Side-chain swaps in a minibinder against a DUF596 domain-containing protein

This site on a DUF596 domain-containing protein asks a binder to do two kinds of chemistry at once. Its helices and loops display aromatic rings, which favor a nonpolar cover, among acidic and amide groups, which are costly to strip of water unless they receive a polar partner. The binder is a 76-residue miniprotein that meets this surface with a helix and three strands.

Target sequence: MVTDAEYKMVVEHAKTQALDGLWAYIAPEMLPSKRVISEDFSFKERKRLFFWFLEKLLTEGKLRLAKHGKFLEGTINEQLQSFYSVFPKTEEELIEQFWFFDEACPGGAVWVLEDGSLEWT

Starting binder: PTFSELIEILAEIVKLAKERIPKRYGDVEKVKVYTGVGIENGEFTAHVRIIMHMKDGSPIVVTLIYREAFEWLKKL

Structure prediction before any mutation:
């Protein structure tokens, strides 16, 4: 999906930001391994990469998803499927990433810091 | 700012960047803008990433705190 260095860079910069920040850092222009093929790096491929990051961060316990101050219920896979089912199909429907703050979005980021404290976004 | 105030400022930043950057800098072919909203000291804030696709080179990426981006773009 991405190099180990790219993974660390994305997580370091997206940490403590809302999910729009994660979407921002996986733009192909931000990723050396994707920059050469940037015209062929479609919205569908960026969406796939976004969900890859989301799954990995949830599985590693670095991130949780919450809405209205409450953690989402269900397994990680159930939460990811719920999110995927409503995720916009086109970049235009993301509305310059403001969709991440729309009621249609099932959850926002809660970062789990190294000391175990939570950073709600 | 409140969350709503921040979102309004970010929307204006996107508009100004896409309108003014190519007008001011002829070498820029296309502008993409991405945001990352967070909270610092109990207040909403954001980083703004402005990606300038050059007509004849690699893209240029500038990352600014939203207030700095707004001030810069208003001067263009």
């Amino acid at each position: 999906m991405v190099t180990d260095a790219e993974y660390k860079m994305v997580v370091e910069h997206a940490k403590t930001q809302a999910l729009d920040g994660l979407w921002a850092y996986i733009a192909p222009e931000m990723l050396p391994s994707k920059r050469v093929i940037s015209e062929d790096f479609s919205f569908k491929e960026r969406k796939r990469l976004f969900f890859w990051f989301l799954e990995k961060l949830l599985t590693e316990g670095k991130l949780r998803l919450a809405k209205h101050g409450k953690f989402l219920e269900g397994t990680i896979n159930e939460q990811l499927q719920s999110f995927y089912s409503v995720f916009p199909k086109t970049e235009e429907e993301l509305i310059e990433q403001f969709w991440f703050f729309d009621e249609a979005c099932p959850g926002g980021a809660v970062w789990v810091l190294e000391d175990g404290s939570l950073e709600w976004t | 700012p409140t969350f709503s105030e921040l979102i309004e400022i970010l929307a204006e930043i996107v508009k100004l960047a896409k309108e003014r950057i190519p007008k001011r800098y002829g070498d820029v072919e296309k502008v993409k803008v991405y945001t990352g909203v967070g909270i610092e000291n109990g207040e909403f804030t954001a980083h703004v990433r402005i990606i300038m696709h050059m007509k004849d080179g690699s893209p240029i990426v500038v990352t600014l705190i939203y207030r700095e981006a707004f001030e810069w773009l208003k001067k263009l």

All structures and effects described here come from computation, and none from experiment. In the starting model, the binder's helix lies against target F98, F101 and E96. Its first strand hydrogen bonds to target A18 and D20, and its other two strands cover target Y25, E29 and M30. Each trial makes one swap in the reference, meaning the best binder so far, which is initially the starting design.

Trial 1 swaps T to A at position 35, in the first strand, where the threonine hydrogen bonds to target D20. Predicted affinity decreases sharply, and the model no longer places the binder with confidence. Alanine has no hydroxyl, so the likely cost is a carboxylate left without its partner.

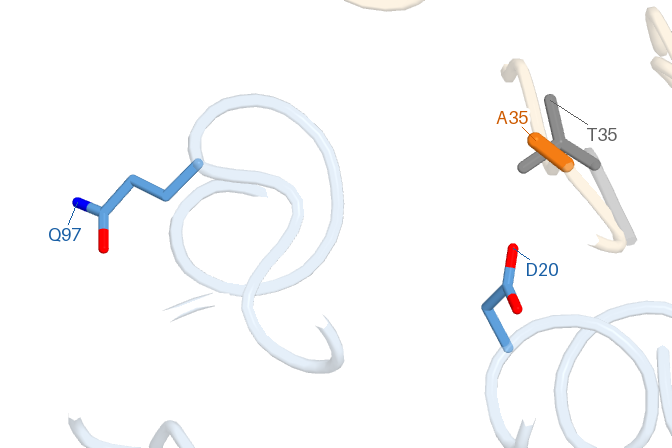
T to A at position 35 beside target D20 and Q97, with the old side chain in gray, the new one in orange and target residues in blue. Throughout, dashed lines are the polar contacts of just the one model drawn; the text counts only contacts that most of the models share.

Trial 2 changes V to L at position 37. This valine rests on target F101, while its backbone hydrogen bonds to target D20 and the backbone of target A18. The swap is predicted to diminish binding greatly, and no reliable pose emerges. Leucine is also nonpolar but reaches farther, and may push the strand out of hydrogen-bonding range.

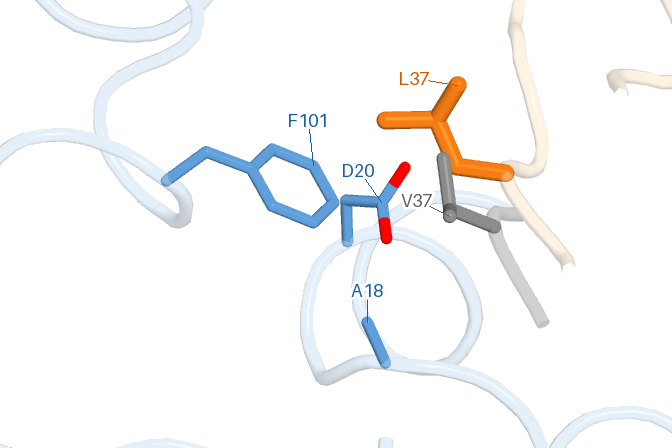
V to L at position 37, with target A18, D20 and F101.

Between those two residues, trial 3 swaps G to A at position 36, where the glycine only grazes target Q17, D20 and G21. A large decrease in predicted affinity follows, with the binder's placement uncertain. The strand probably passes too close to the target to admit a methyl group, so sparse contact need not mean spare room.

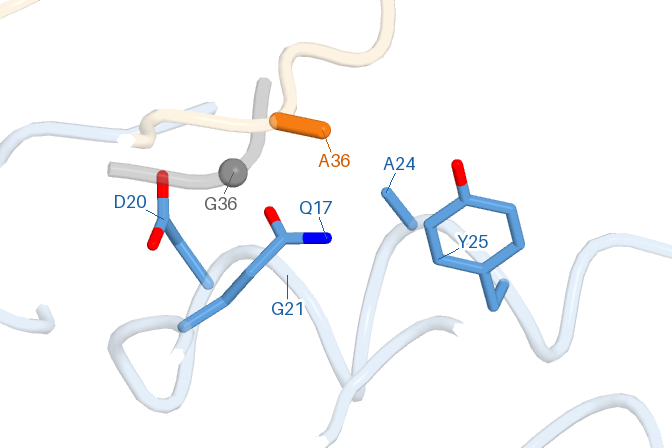
G to A at position 36, among target Q17, D20, G21, A24 and Y25.

Trial 4 moves to the second strand with H to P at position 53, whose histidine lies against target E29 and hydrogen bonds to it. Binding is predicted to diminish severely, and there is no dependable complex to inspect. Proline removes both the imidazole and the backbone NH, so a lost bond, a distorted strand or both could be responsible.

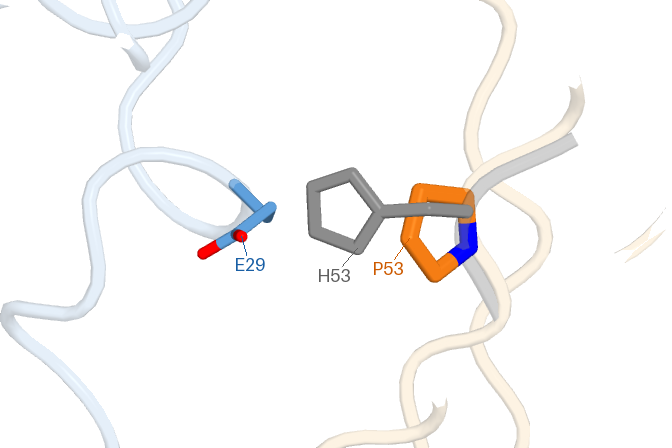
H to P at position 53 near target E29, with the variant laid onto the reference's pose.

In trial 5 the swap is I to M at position 51, another second-strand residue touching target E29. Predicted affinity decreases, and the pose becomes uncertain. Methionine is longer and more flexible than isoleucine and may fit this space poorly.

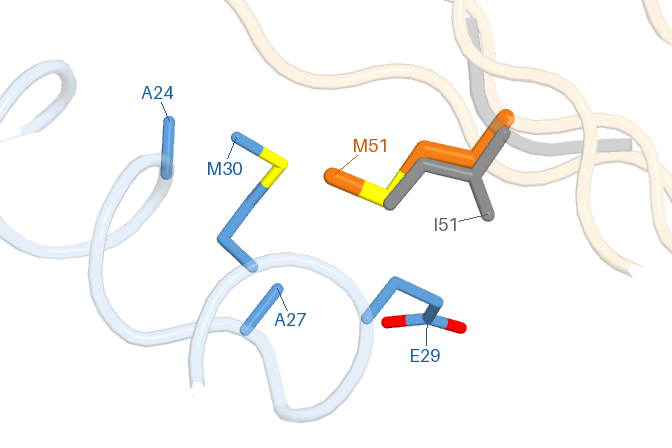
I to M at position 51, with target A24, A27, E29 and M30.

Trial 6 swaps T to N at position 35, replacing the hydroxyl partner of target D20 with an amide. This is predicted to diminish binding, though less severely than alanine. The model cannot settle on a pose, but asparagine may preserve some hydrogen bonding at a less suitable reach.

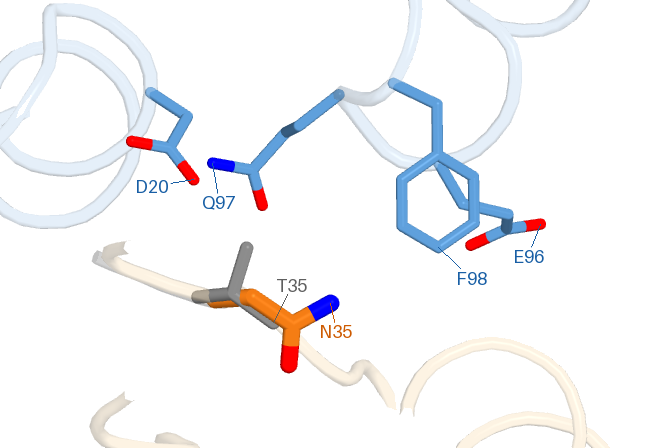
T to N at position 35, with target D20, E96, Q97 and F98.

Trial 7 takes T to V at position 35, putting a methyl where the hydroxyl meets target D20. Predicted affinity decreases steeply, again without a trustworthy pose. Valine has nearly the shape of threonine and suits a strand well, which points to the hydroxyl as the feature that matters.

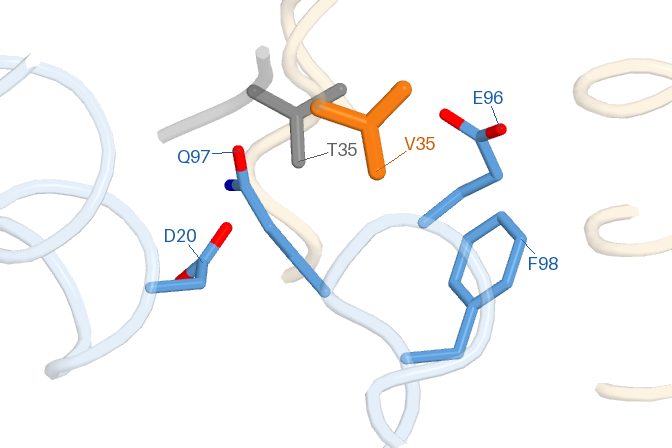
T to V at position 35, with target D20, E96, Q97 and F98.

Trial 8, still on the starting design, swaps I to K at position 39, a first-strand residue that just brushes target E119 and W120. The swap is predicted to boost binding, and this variant becomes the reference. The lysine's contact with those residues is equally faint, while binder Y34 now also rests on target W23. No salt bridge appears, so the local contacts explain little. A positive charge near an acidic surface may help at longer range.

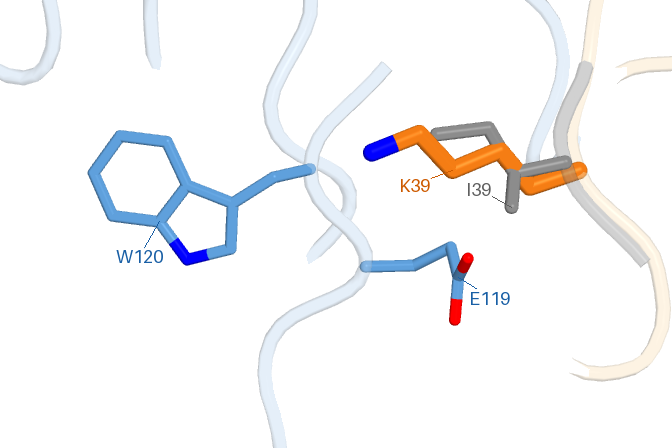
I to K at position 39, near target E119 and W120.

Trial 9 changes L to N at position 10, in the helix, where the leucine sits against target F98. Predicted affinity decreases greatly, and the binder has no well-defined placement. An amide is presumably a poor cover for a phenyl ring, and asparagine also favors a helix less than leucine does.

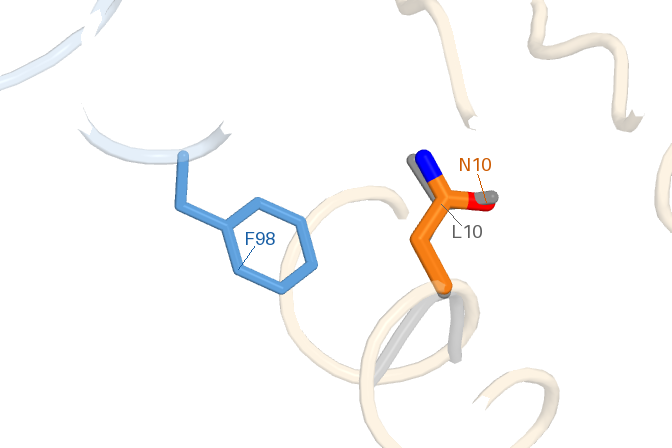
L to N at position 10 near target F98, with the variant superimposed on the reference's pose.

Trial 10 swaps I to N at position 51, where the isoleucine leans on target E29. Predicted affinity is essentially unchanged, and the reference stays. The asparagine only skims target D40, and other contacts rearrange. Binder K32 moves its salt bridge from target E29 to E91, while binder R49 picks up target E29 and the backbone of target A24. Binder Y34 leaves target A27, and binder T35 loses a backbone bond to target G21. These changes may cancel. Taken with methionine, the result suggests that extra length matters more here than polarity.

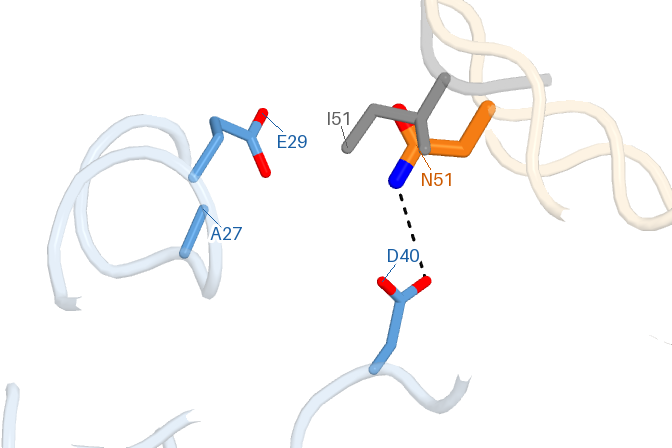
I to N at position 51, with target A27, E29 and D40.

Trial 11 repeats T to A at position 35, now with K39 in the binder. In this reference the threonine bonds to target D20 and, through its backbone, to target G21 and Q97. Binding is again predicted to diminish sharply, with no reliable pose. The lysine apparently cannot make up for the missing hydroxyl.

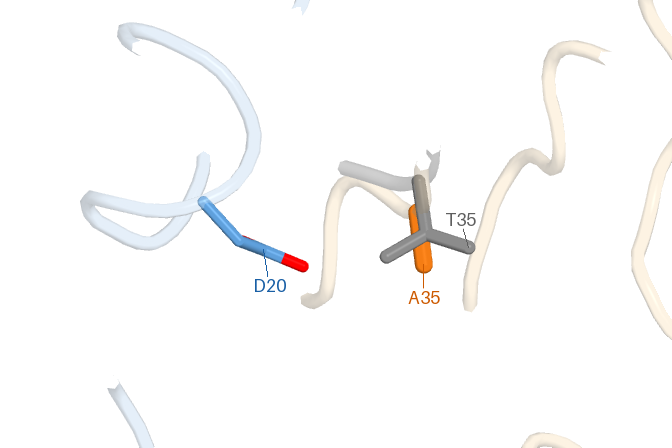
T to A at position 35, beside target D20.

Trial 12 swaps P to I at position 59, in the third strand, where the proline contacts target E29. Predicted affinity increases, and I59 joins K39 in the reference. The isoleucine keeps that contact and also reaches target R35, with which its backbone forms a hydrogen bond. A beta-branched residue suits a strand better than proline, which may let this segment settle against the target.

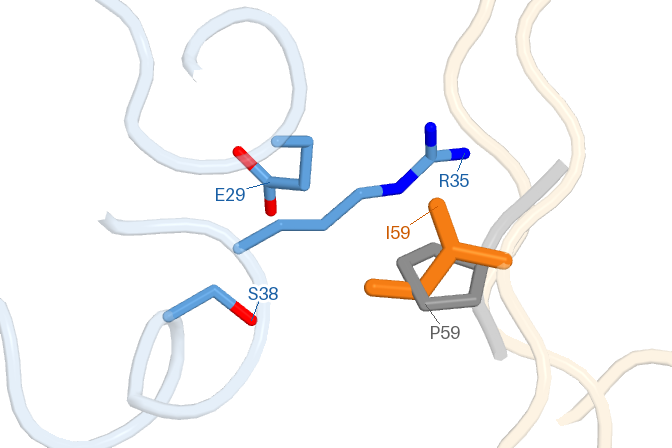
P to I at position 59, with target E29, R35 and S38.

Trial 13 changes H to N at position 53, where the histidine still touches and hydrogen bonds to target E29. The swap is predicted to diminish binding. Asparagine hardly reaches the glutamate, and binder I59 loses both its packing and its hydrogen bond with target R35. Although the amide can donate a hydrogen bond, it seems too short to stand in for the ring.

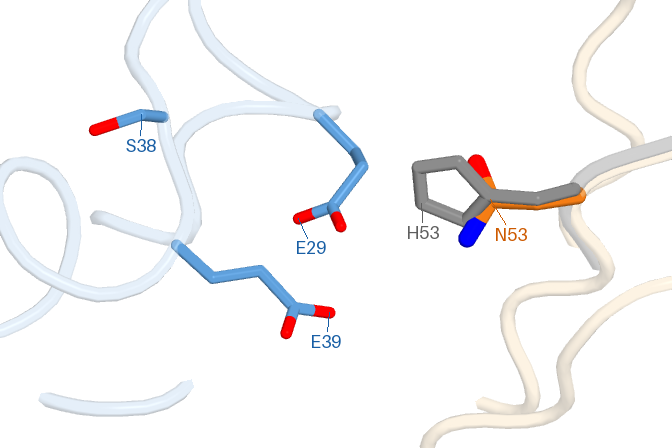
H to N at position 53, with target E29, S38 and E39.

In trial 14 the swap is H to Q at position 47, a second-strand residue in marginal contact with target Q17. Predicted affinity increases greatly, and Q47 is carried forward. The glutamine hydrogen bonds to target Q17, probably because its flexible amide finds a geometry that the rigid imidazole cannot. Binder Y34 also gives up target A27, settles against target E91 and I95, and hydrogen bonds to that glutamate, so part of the benefit may be indirect.

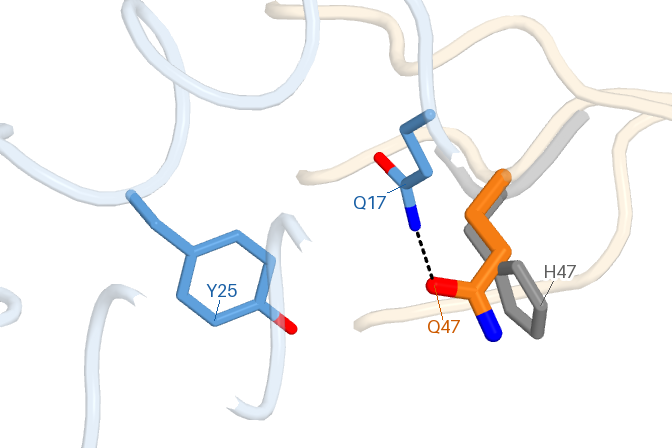
H to Q at position 47, with target Q17 and Y25.

Trial 15 swaps T to L at position 35, whose threonine remains bonded to target D20. The result is a large decrease in predicted affinity and an unresolved pose. Like alanine and valine, leucine offers the carboxylate no donor, and its bulk may add crowding.

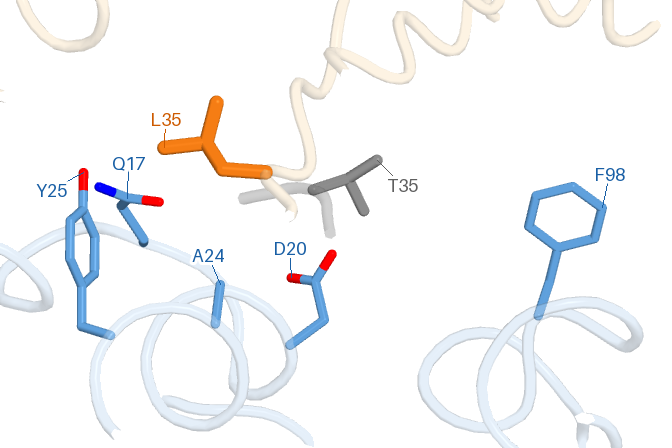
T to L at position 35, among target Q17, D20, A24, Y25 and F98.

Trial 16 takes T to W at position 63, in the third strand, where the threonine lightly touches target Y25. This is predicted to diminish binding greatly. The indole does lie against target H13 and Y25, and binder V14 gains contact with target E96. However, binder Y34 shifts onto target A27 and Q97, losing target W23 and its packing and hydrogen bond with target E91. The large ring plausibly makes its own contacts by levering the binder away from better ones.

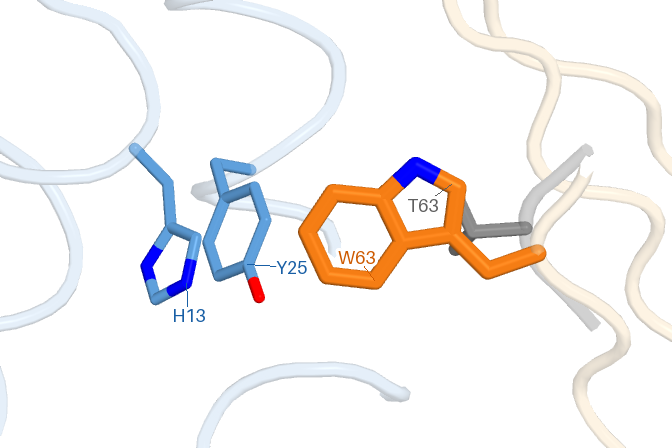
T to W at position 63, with target H13 and Y25.

Trial 17 swaps K to Y at position 32, a first-strand lysine that lies along target E29 and forms a salt bridge with it. Predicted affinity decreases. The tyrosine makes only glancing contact with target E29 and E91. Binder Q47 gains a hydrogen bond to target Y25, but binder R49 and H53 lose their packing against target A24 and E29, respectively. Loss of the charge pair is the simplest explanation.

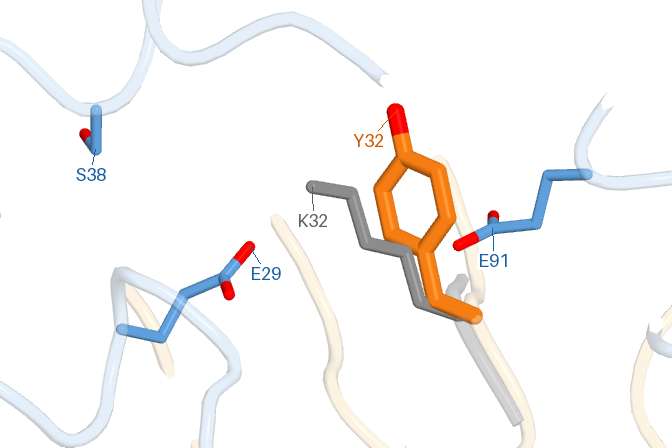
K to Y at position 32, with target E29, S38 and E91.

The best design of the series carries I to K at position 39, P to I at position 59 and H to Q at position 47. Its predicted affinity is far higher than that of the start, and its interface is modelled with confidence.

Final binder: PTFSELIEILAEIVKLAKERIPKRYGDVEKVKVYTGVGKENGEFTAQVRIIMHMKDGSIIVVTLIYREAFEWLKKL

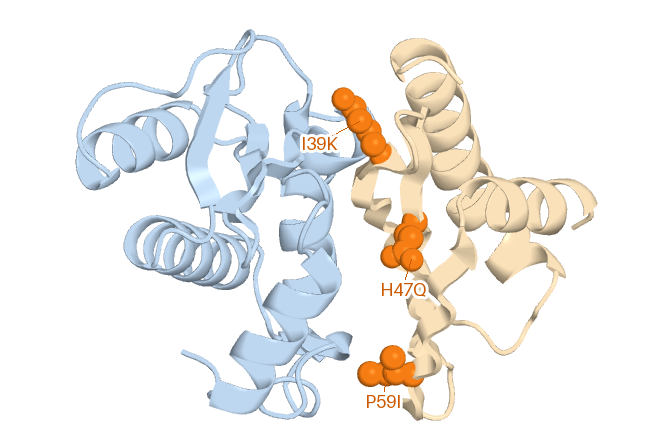
The whole final complex, with the target in pale blue, the binder in pale orange and the side chains that differ from the start as orange spheres.

For this target, the predictions favor a closely fitted first strand: threonine at 35 to bond with target D20, glycine at 36, and a compact valine at 37 over target F101, with its backbone paired to target A18. Beside them, binder Y34 packs broadly and bonds to target R46 and E91, although no swap tests it. On the helix, the models place nonpolar F3, I7, L10 and A11 over target F98 and F101, and binder K18 opposite target E96. Of these, only L10 is tested.

Around that core, the predictions favor polar partners with the proper reach: glutamine at 47 for target Q17, and lysine at 32 and histidine at 53 for target E29. They also prefer lysine at 39 and isoleucine at 59. The latter's contacts with target R35 do not persist in the final model, so its value may lie in suiting the strand. Position 51 accepts isoleucine or asparagine. What the predictions advise against is a nonpolar residue at 35, a small polar one at 10, proline or a shorter side chain at 53, loss of the charge at 32, and added length or bulk at 36, 37, 51 or 63, even where a larger residue makes new contacts.